# A Helical Minibinder against a Cupin Domain

A lysine with a long, positively charged side chain marks a short helical turn on the target, an (S)-ureidoglycine aminohydrolase cupin domain-containing protein from Paracoccaceae. Variants of a 78-residue minibinder were compared at the site around this lysine, each against the template, meaning the best design up to that point. All structures and outcomes were computed, so every change in binding described here is a prediction and not a measurement.

Target sequence: MSGITHVHRLGRDGAPEPADAAPGKLLAGSPRSDVWNAFSDPSGRFHAGIWRAEAGVRAVSYTETELCVILEGRVRLTSDDGSAEFGPGDAFVVAAGFSGTWECIGEVAKIYAILEP

Starting binder: SEKEIKEEIQMLKREKAEFDQEYHDEHRKVFRMYVEEKNKGNKKEANKLFRELMEMSKEYDKIAKVYEDEIKELEKML

A model of the two together, with the target as the first chain:
Amino acid sequence: MSGITHVHRLGRDGAPEPADAAPGKLLAGSPRSDVWNAFSDPSGRFHAGIWRAEAGVRAVSYTETELCVILEGRVRLTSDDGSAEFGPGDAFVVAAGFSGTWECIGEVAKIYAILEP
Amino acid sequence: SEKEIKEEIQMLKREKAEFDQEYHDEHRKVFRMYVEEKNKGNKKEANKLFRELMEMSKEYDKIAKVYEDEIKELEKML
């Protein structure tokens, strides 16, 4: 737990906020997901925390840029020009402009850092 | 009136739910077709269906945002 100003620990110790996939964005499997958002900056553009989701496939379109670090499970990102898969310990960035699918292969947990446009 | 604003918010939420269900059903159907064609090795048809999925998703986002923005503006009036 942080006892120091301007330093924010990421974790899953508290109750998450539900962040279920919108029905129109869920292509297969479960919509269930949860977010432990640890920090949002005063402008509301930068967010960091932990996300967890059940297995499923979501349609995604990024207007934001997102750094992801996979903690548990595997994800597969697919676009019209290919796909990539990431597992525990992998880190990657989804840049603004990505349009495709995000598949959770089993239950997934990730660290995220998001920069809104 | 505050009552009229709340009633309009609830109407918009119901319309959004119906819209969500319609797109959910169609999106899952097209996705299953995409997976089937991809598994058969029909690359041209799979690519066509993937593009259709992405266009449907973009249209969903536009319409969903309209509902969300209108509800937010009405909530400010309370």

In the starting model, Asp20, His24, His27, Arg28 and Phe31 of the binder's first helix followed the target segment from Pro23 to Ala28. On the second helix, Ser57, Tyr60 and Asp61 gathered around target Lys25, while Phe50 covered a patch formed by target Thr78, Ser79, Asp80, Gly100 and Thr101.

## The first helix along the target's turn

The variant D20V+H24Y+H27L+F31V was far less likely to bind, by the model. In the template, binder His24 and His27 hydrogen-bonded to the backbone of target Pro23 and Gly24, respectively, and binder Phe31 lay against target Leu27, Ala28 and Val57. The variant could not be placed reliably. Lost hydrogen bonding and a smaller hydrophobic surface were plausible causes, but no one mutation could be blamed.

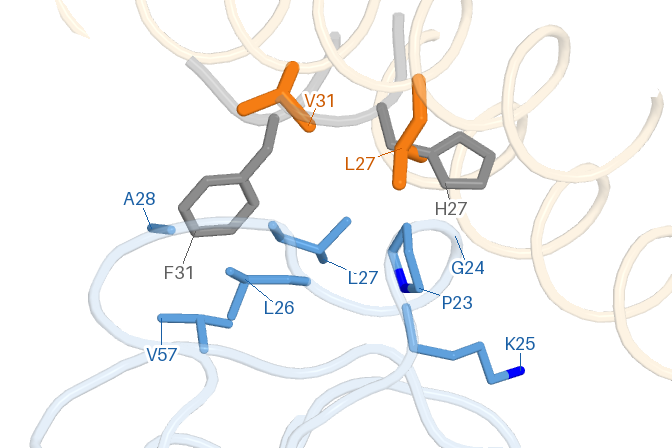
H27L and F31V beside target Pro23 to Ala28 and Val57, with old side chains in gray, new ones in orange and target residues in blue. Only one of the repeated predictions is pictured each time, with dashes for its possible hydrogen bonds; some don't hold up in repeat predictions, and the text doesn't count them.

H27Y alone lowered the predicted affinity. Binder His27 had touched target Leu27 as well as bonding to the Gly24 backbone, and with tyrosine the model found no convincing arrangement. The larger ring probably could not put its polar group where the histidine nitrogen had been.

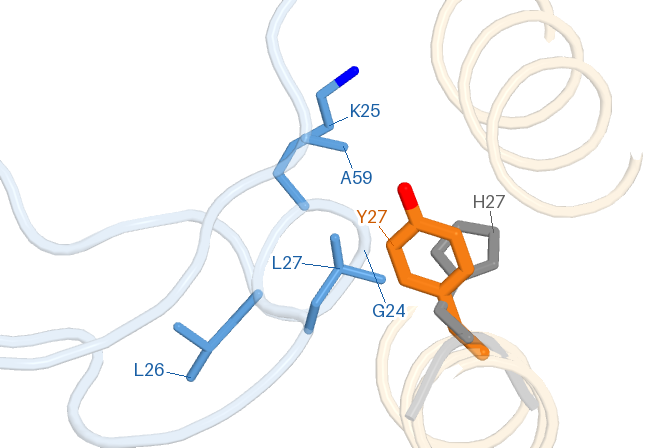
H27Y with target Gly24 to Leu27 and Ala59.

## Around target Lys25 and Leu27

S57V, on the second helix, was predicted to stabilize the complex greatly. Serine had formed a hydrogen bond with target Lys25, whereas valine packed against both that lysine and target Ala59. Lysine has a hydrocarbon stem beneath its charge, and nonpolar packing here apparently outweighed both the hydrogen bond and a lost contact between binder His27 and target Leu27. This variant became the template.

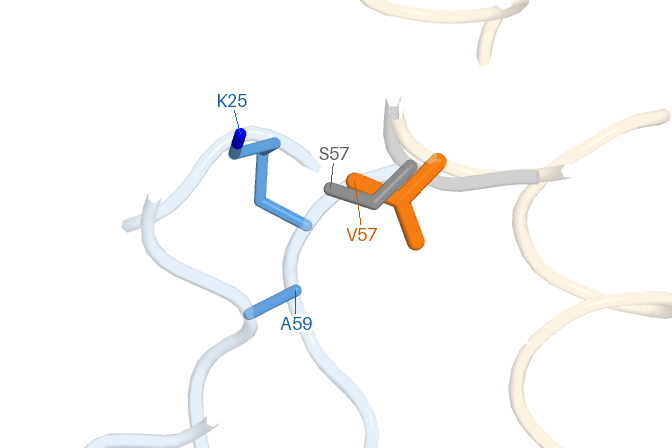
S57V with target Lys25 and Ala59.

With R28V, predicted affinity was higher, and the mutation was carried forward. Arginine had reached target Leu27 and Ala28; valine touched only Leu27, while binder Tyr60 gained a hydrogen bond to the backbone of target Gly24. A compact nonpolar group may have suited the leucine better than a flexible, charged one, although the benefit could also have come through Tyr60.

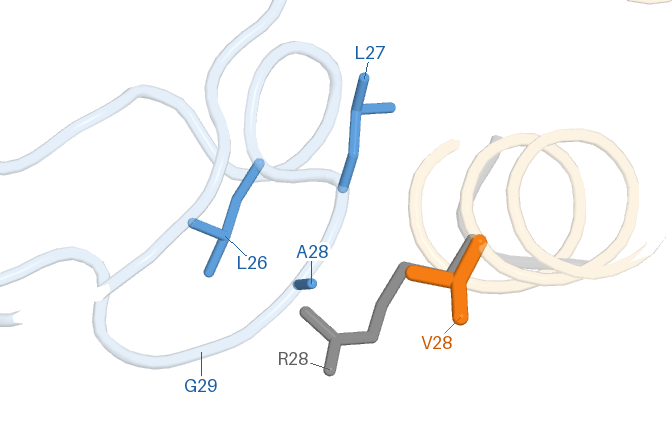
R28V beside target Leu26 to Gly29.

F31L+F50S+L53F+D61G was predicted to destabilize the complex severely. It removed two aromatic rings from the interface, enlarged binder Leu53 next to target Leu27, and eliminated the carboxylate of binder Asp61, which had formed a salt bridge with target Lys25. Glycine also tends to weaken helices. No dependable binding geometry emerged, and these effects could not be separated.

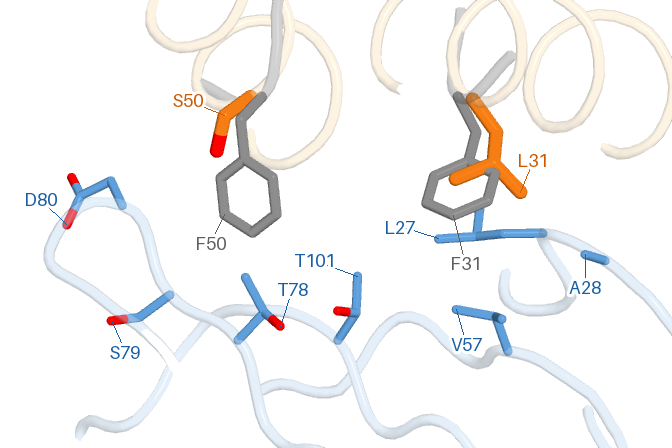
F50S and F31L, laid onto the template's pose, with target residues including Leu27, Val57, Thr78 and Asp80.

## The flanks of the first helix

K29P made the binder less likely to bind, by the model. Neither side chain contacted the target steadily, yet binder His27 lost its packing on target Gly24, Tyr60 its hydrogen bond to that glycine, and Asp61 its packing on target Lys25. A new backbone hydrogen bond joined binder Asp20 to Gly24. Proline lacks the amide hydrogen that a helix needs, so it probably distorted the scaffold that positioned these residues.

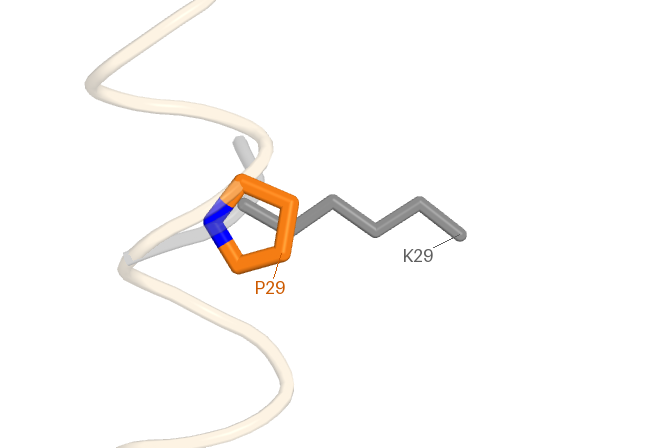
K29P, with no target residue near enough to be drawn.

K6R+Y23S+D25V+R32N raised the predicted affinity, and all four mutations entered the template. None of the original residues had a persistent target contact. Of their replacements, only Ser23 grazed the target, at Gly24, and binder Asp61 ceased to pack on target Lys25 while keeping its salt bridge. The contacts did not explain the gain, and no single mutation could be credited.

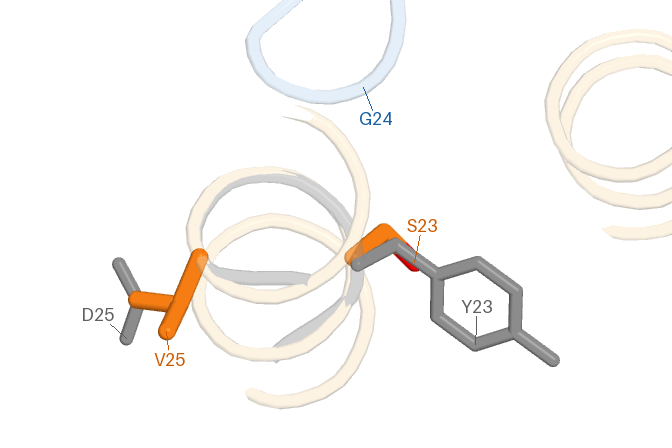
Y23S and D25V with target Gly24.

## The patch around target Asp80

F50M left the predicted affinity essentially unchanged, and the template kept phenylalanine. Methionine retained target Ser79, Asp80 and Thr101 but gave up Thr78 and Gly100. Its neighbors may have compensated: binder Asn47 now touched target Asp80 and hydrogen-bonded to its backbone, and binder Met54 reached target Ala59.

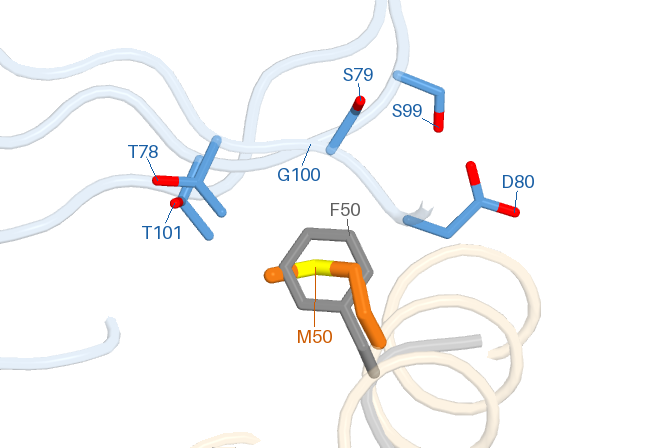
F50M with target Thr78 to Asp80 and Ser99 to Thr101.

The combination H24Y+V28A+E45A+F50Y was predicted to destabilize the complex. Binder Tyr24 still rested on target Pro23 and Leu26 but lacked histidine's hydrogen bonds to their backbone, and alanine at binder position 28 scarcely reached target Leu27. Binder Tyr50 lost target Gly100 but bonded to the backbone of Thr78 and Thr101, while position 45 stayed out of contact. The losses may have outweighed these bonds and some added packing on target Lys25 and Ala28, though no mutation was isolated.

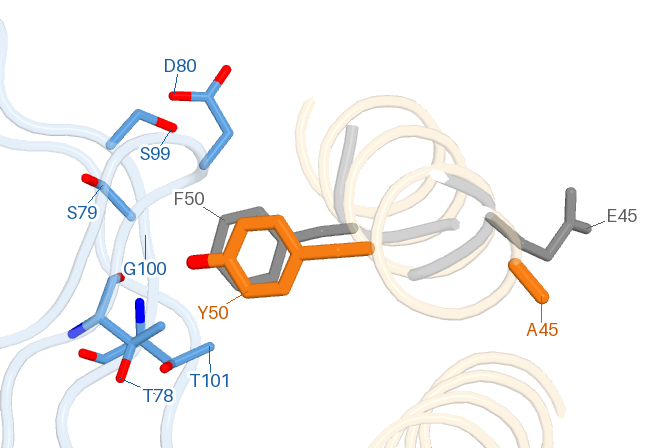
F50Y and E45A with target Thr78 to Asp80 and Ser99 to Thr101.

## The periphery and the face of the second helix

Q10E was about as likely to bind as the template, by the model, and was not retained. Neither glutamine nor glutamate engaged the target from this first-helix position, which probably explained why the added charge mattered little.

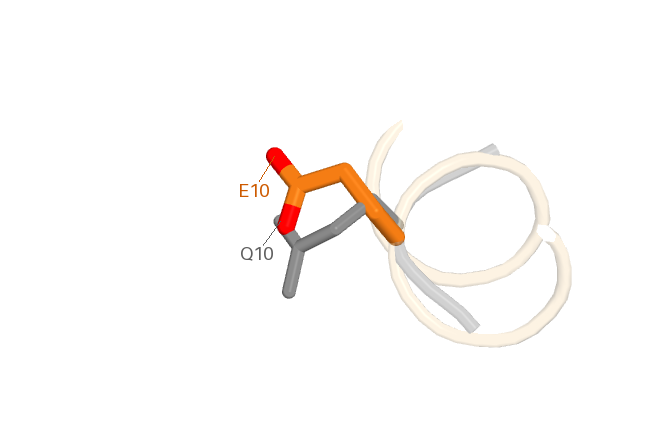
Q10E, with no target residue within drawing distance.

For E26A+M33K+V57I+K58H, predicted affinity also stayed level, and the template stood. Only position 57 had a steady target contact, with isoleucine meeting Ala59 as valine had. Binder Phe50 slipped away from target Gly100 without an evident net cost.

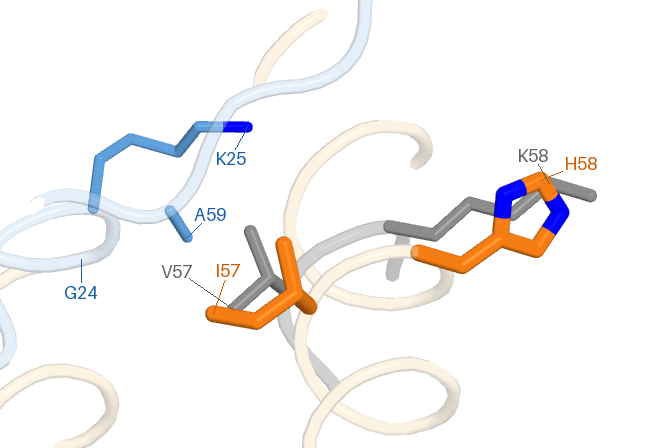
V57I and K58H near target Gly24, Lys25 and Ala59.

Predicted affinity was lower with F50N. Asparagine made a hydrogen bond to target Asp80 but surrendered the ring's packing across the whole patch, although binder Val57 picked up a contact with target Lys25. Together with the tolerance of methionine, this suggested that a large nonpolar surface served the patch better than a small polar group.

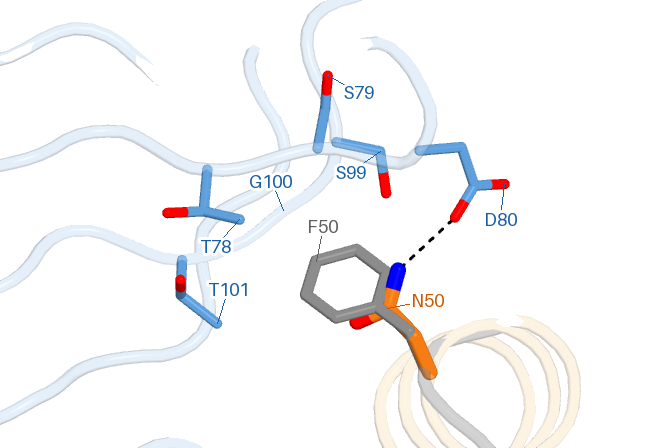
F50N beside target Thr78 to Asp80 and Ser99 to Thr101.

Y34F was predicted neither to stabilize nor to destabilize the complex appreciably, and was set aside. Binder Tyr34 had only brushed target Thr78, and phenylalanine had no lasting contact, so the hydroxyl appeared dispensable. Elsewhere, binder Asp61 regained its packing on target Lys25.

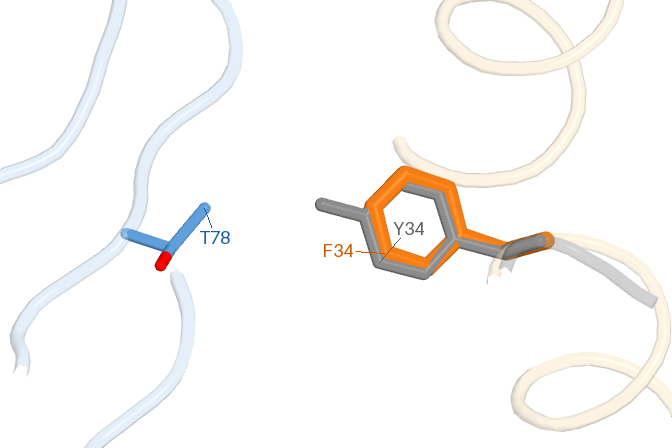
Y34F with target Thr78.

On its own, V57I gave much the same predicted affinity, and valine stayed. As in the earlier combination, isoleucine lay against target Ala59 while binder Phe50 lost target Gly100. The position seemed to accept either branched hydrophobic residue, with no net reward for the extra carbon.

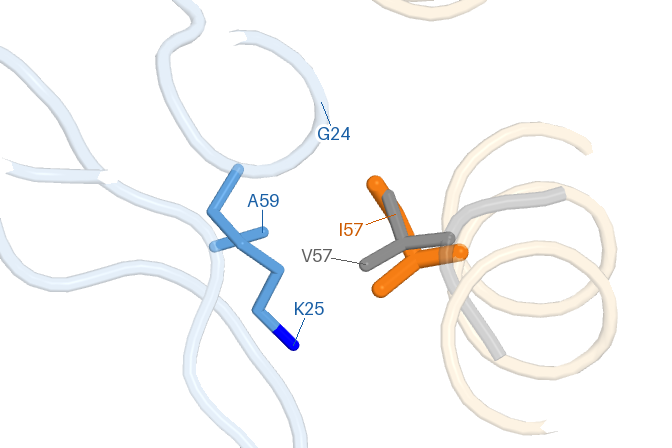
V57I with target Gly24, Lys25 and Ala59.

## The aromatic contacts and their neighbors

H24E+F31E+F50V+R51Y lowered the predicted affinity sharply. The mutations replaced the binder's backbone-binding His24, put a charge where Phe31 had met target Leu27 and Val57, shrank Phe50, and removed the arginine that formed a salt bridge with target Asp80. The model gave no trustworthy complex, and any of these changes could have contributed.

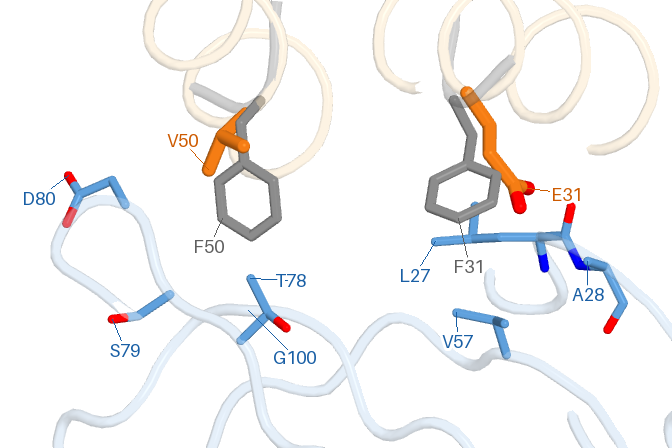
F50V and F31E, laid onto the template's pose, with target residues including Leu27, Val57, Asp80 and Gly100.

By the model, D20K was less likely to bind. Aspartate and lysine both packed on target Pro23, and binder Val57 gained a contact with target Lys25, so the contacts did not account for the decline. Reversing the charge near the turn bearing that lysine may have been electrostatically unfavorable.

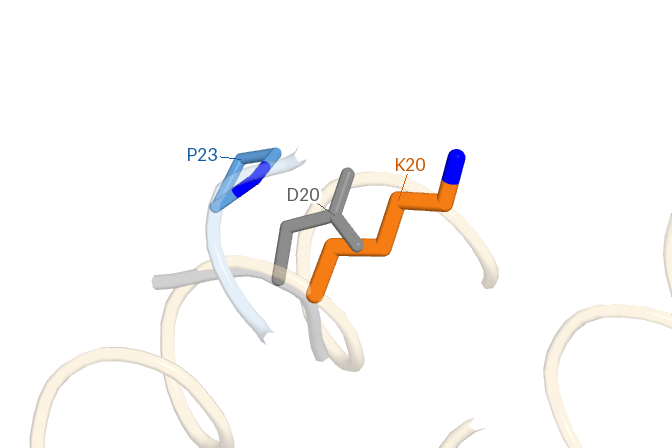
D20K beside target Pro23.

V28T+F31Y+R51K+I63V made little difference to predicted affinity and was not adopted. Binder Thr28 kept the contact with target Leu27, and Tyr31 covered target Leu27 and Val57 while adding Ala28. Binder Lys51 hardly reached target Asp80, losing the salt bridge, and position 63 had no regular target partner. Binder Val57 and Asp61 both gained packing on target Lys25, so gains and losses may have cancelled.

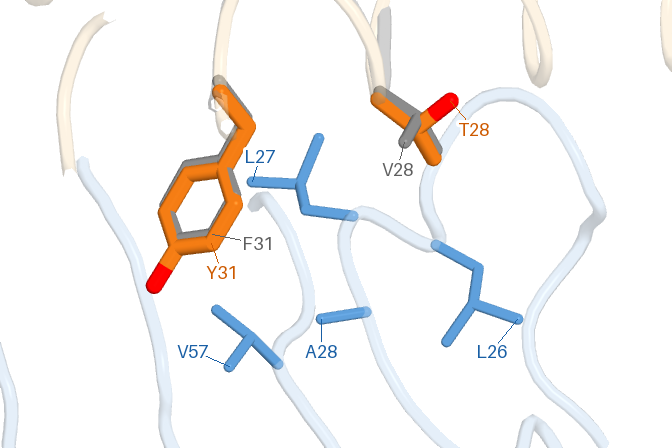
F31Y and V28T with target Leu26, Leu27, Ala28 and Val57.

D20V+F50H+L53F+Y60T was predicted to destabilize the complex strongly. In the template, binder Asp20 met target Pro23, Phe50 covered the Asp80 patch, Leu53 touched target Leu27, and Tyr60 lay over target Gly24 and Lys25. The variant's placement was too uncertain to assign contacts. Threonine was probably too short to replace tyrosine and histidine more polar than the patch preferred, but neither was tested alone.

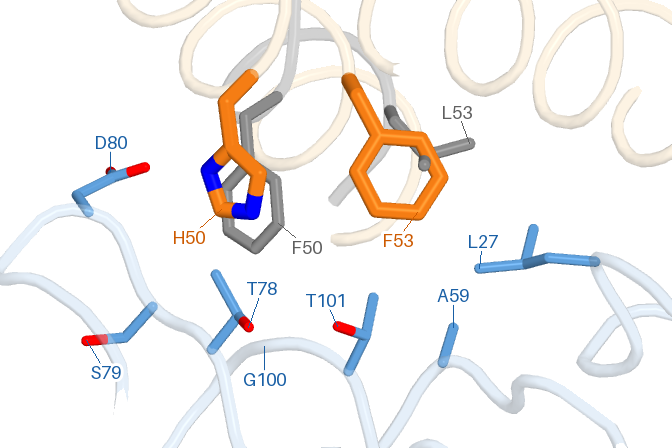
F50H and L53F with target residues including Leu27, Ala59, Thr78 and Asp80.

## The whole interface

The best design overall was the template completed by K6R+Y23S+D25V+R32N, which already carried S57V and R28V. Its predicted affinity was far higher than that of the starting binder, and its interface was modelled with confidence.

Final binder: SEKEIREEIQMLKREKAEFDQESHVEHVKVFNMYVEEKNKGNKKEANKLFRELMEMVKEYDKIAKVYEDEIKELEKML

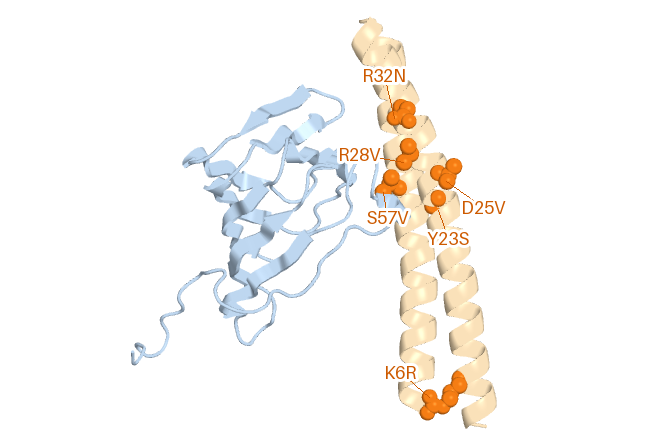
The final complex, with the target in pale blue, the binder in pale orange and side chains that differ from the start as orange spheres.

The predictions favored compact, branched side chains at two binder positions: valine or isoleucine at 57, against target Ala59 and near Lys25, and valine at 28, against target Leu27. Position 50 called for a large hydrophobic residue, phenylalanine or methionine, over the patch around target Asp80. The better designs also kept an aromatic ring at 31, facing target Leu27 and Val57. Tyrosine there and threonine at 28 were tolerated within one combination.

Around this packing, the favored binder used His24, His27 and Tyr60 to hydrogen-bond to the backbone in and beside the target's turn. Binder Asp61 and Arg51 paired with target Lys25 and Asp80, respectively, although neither salt bridge was tested in isolation. The predictions argued against tyrosine at binder position 27, lysine at 20, a small polar residue such as asparagine at 50, proline within the first helix, and drastic changes to several contact residues at once.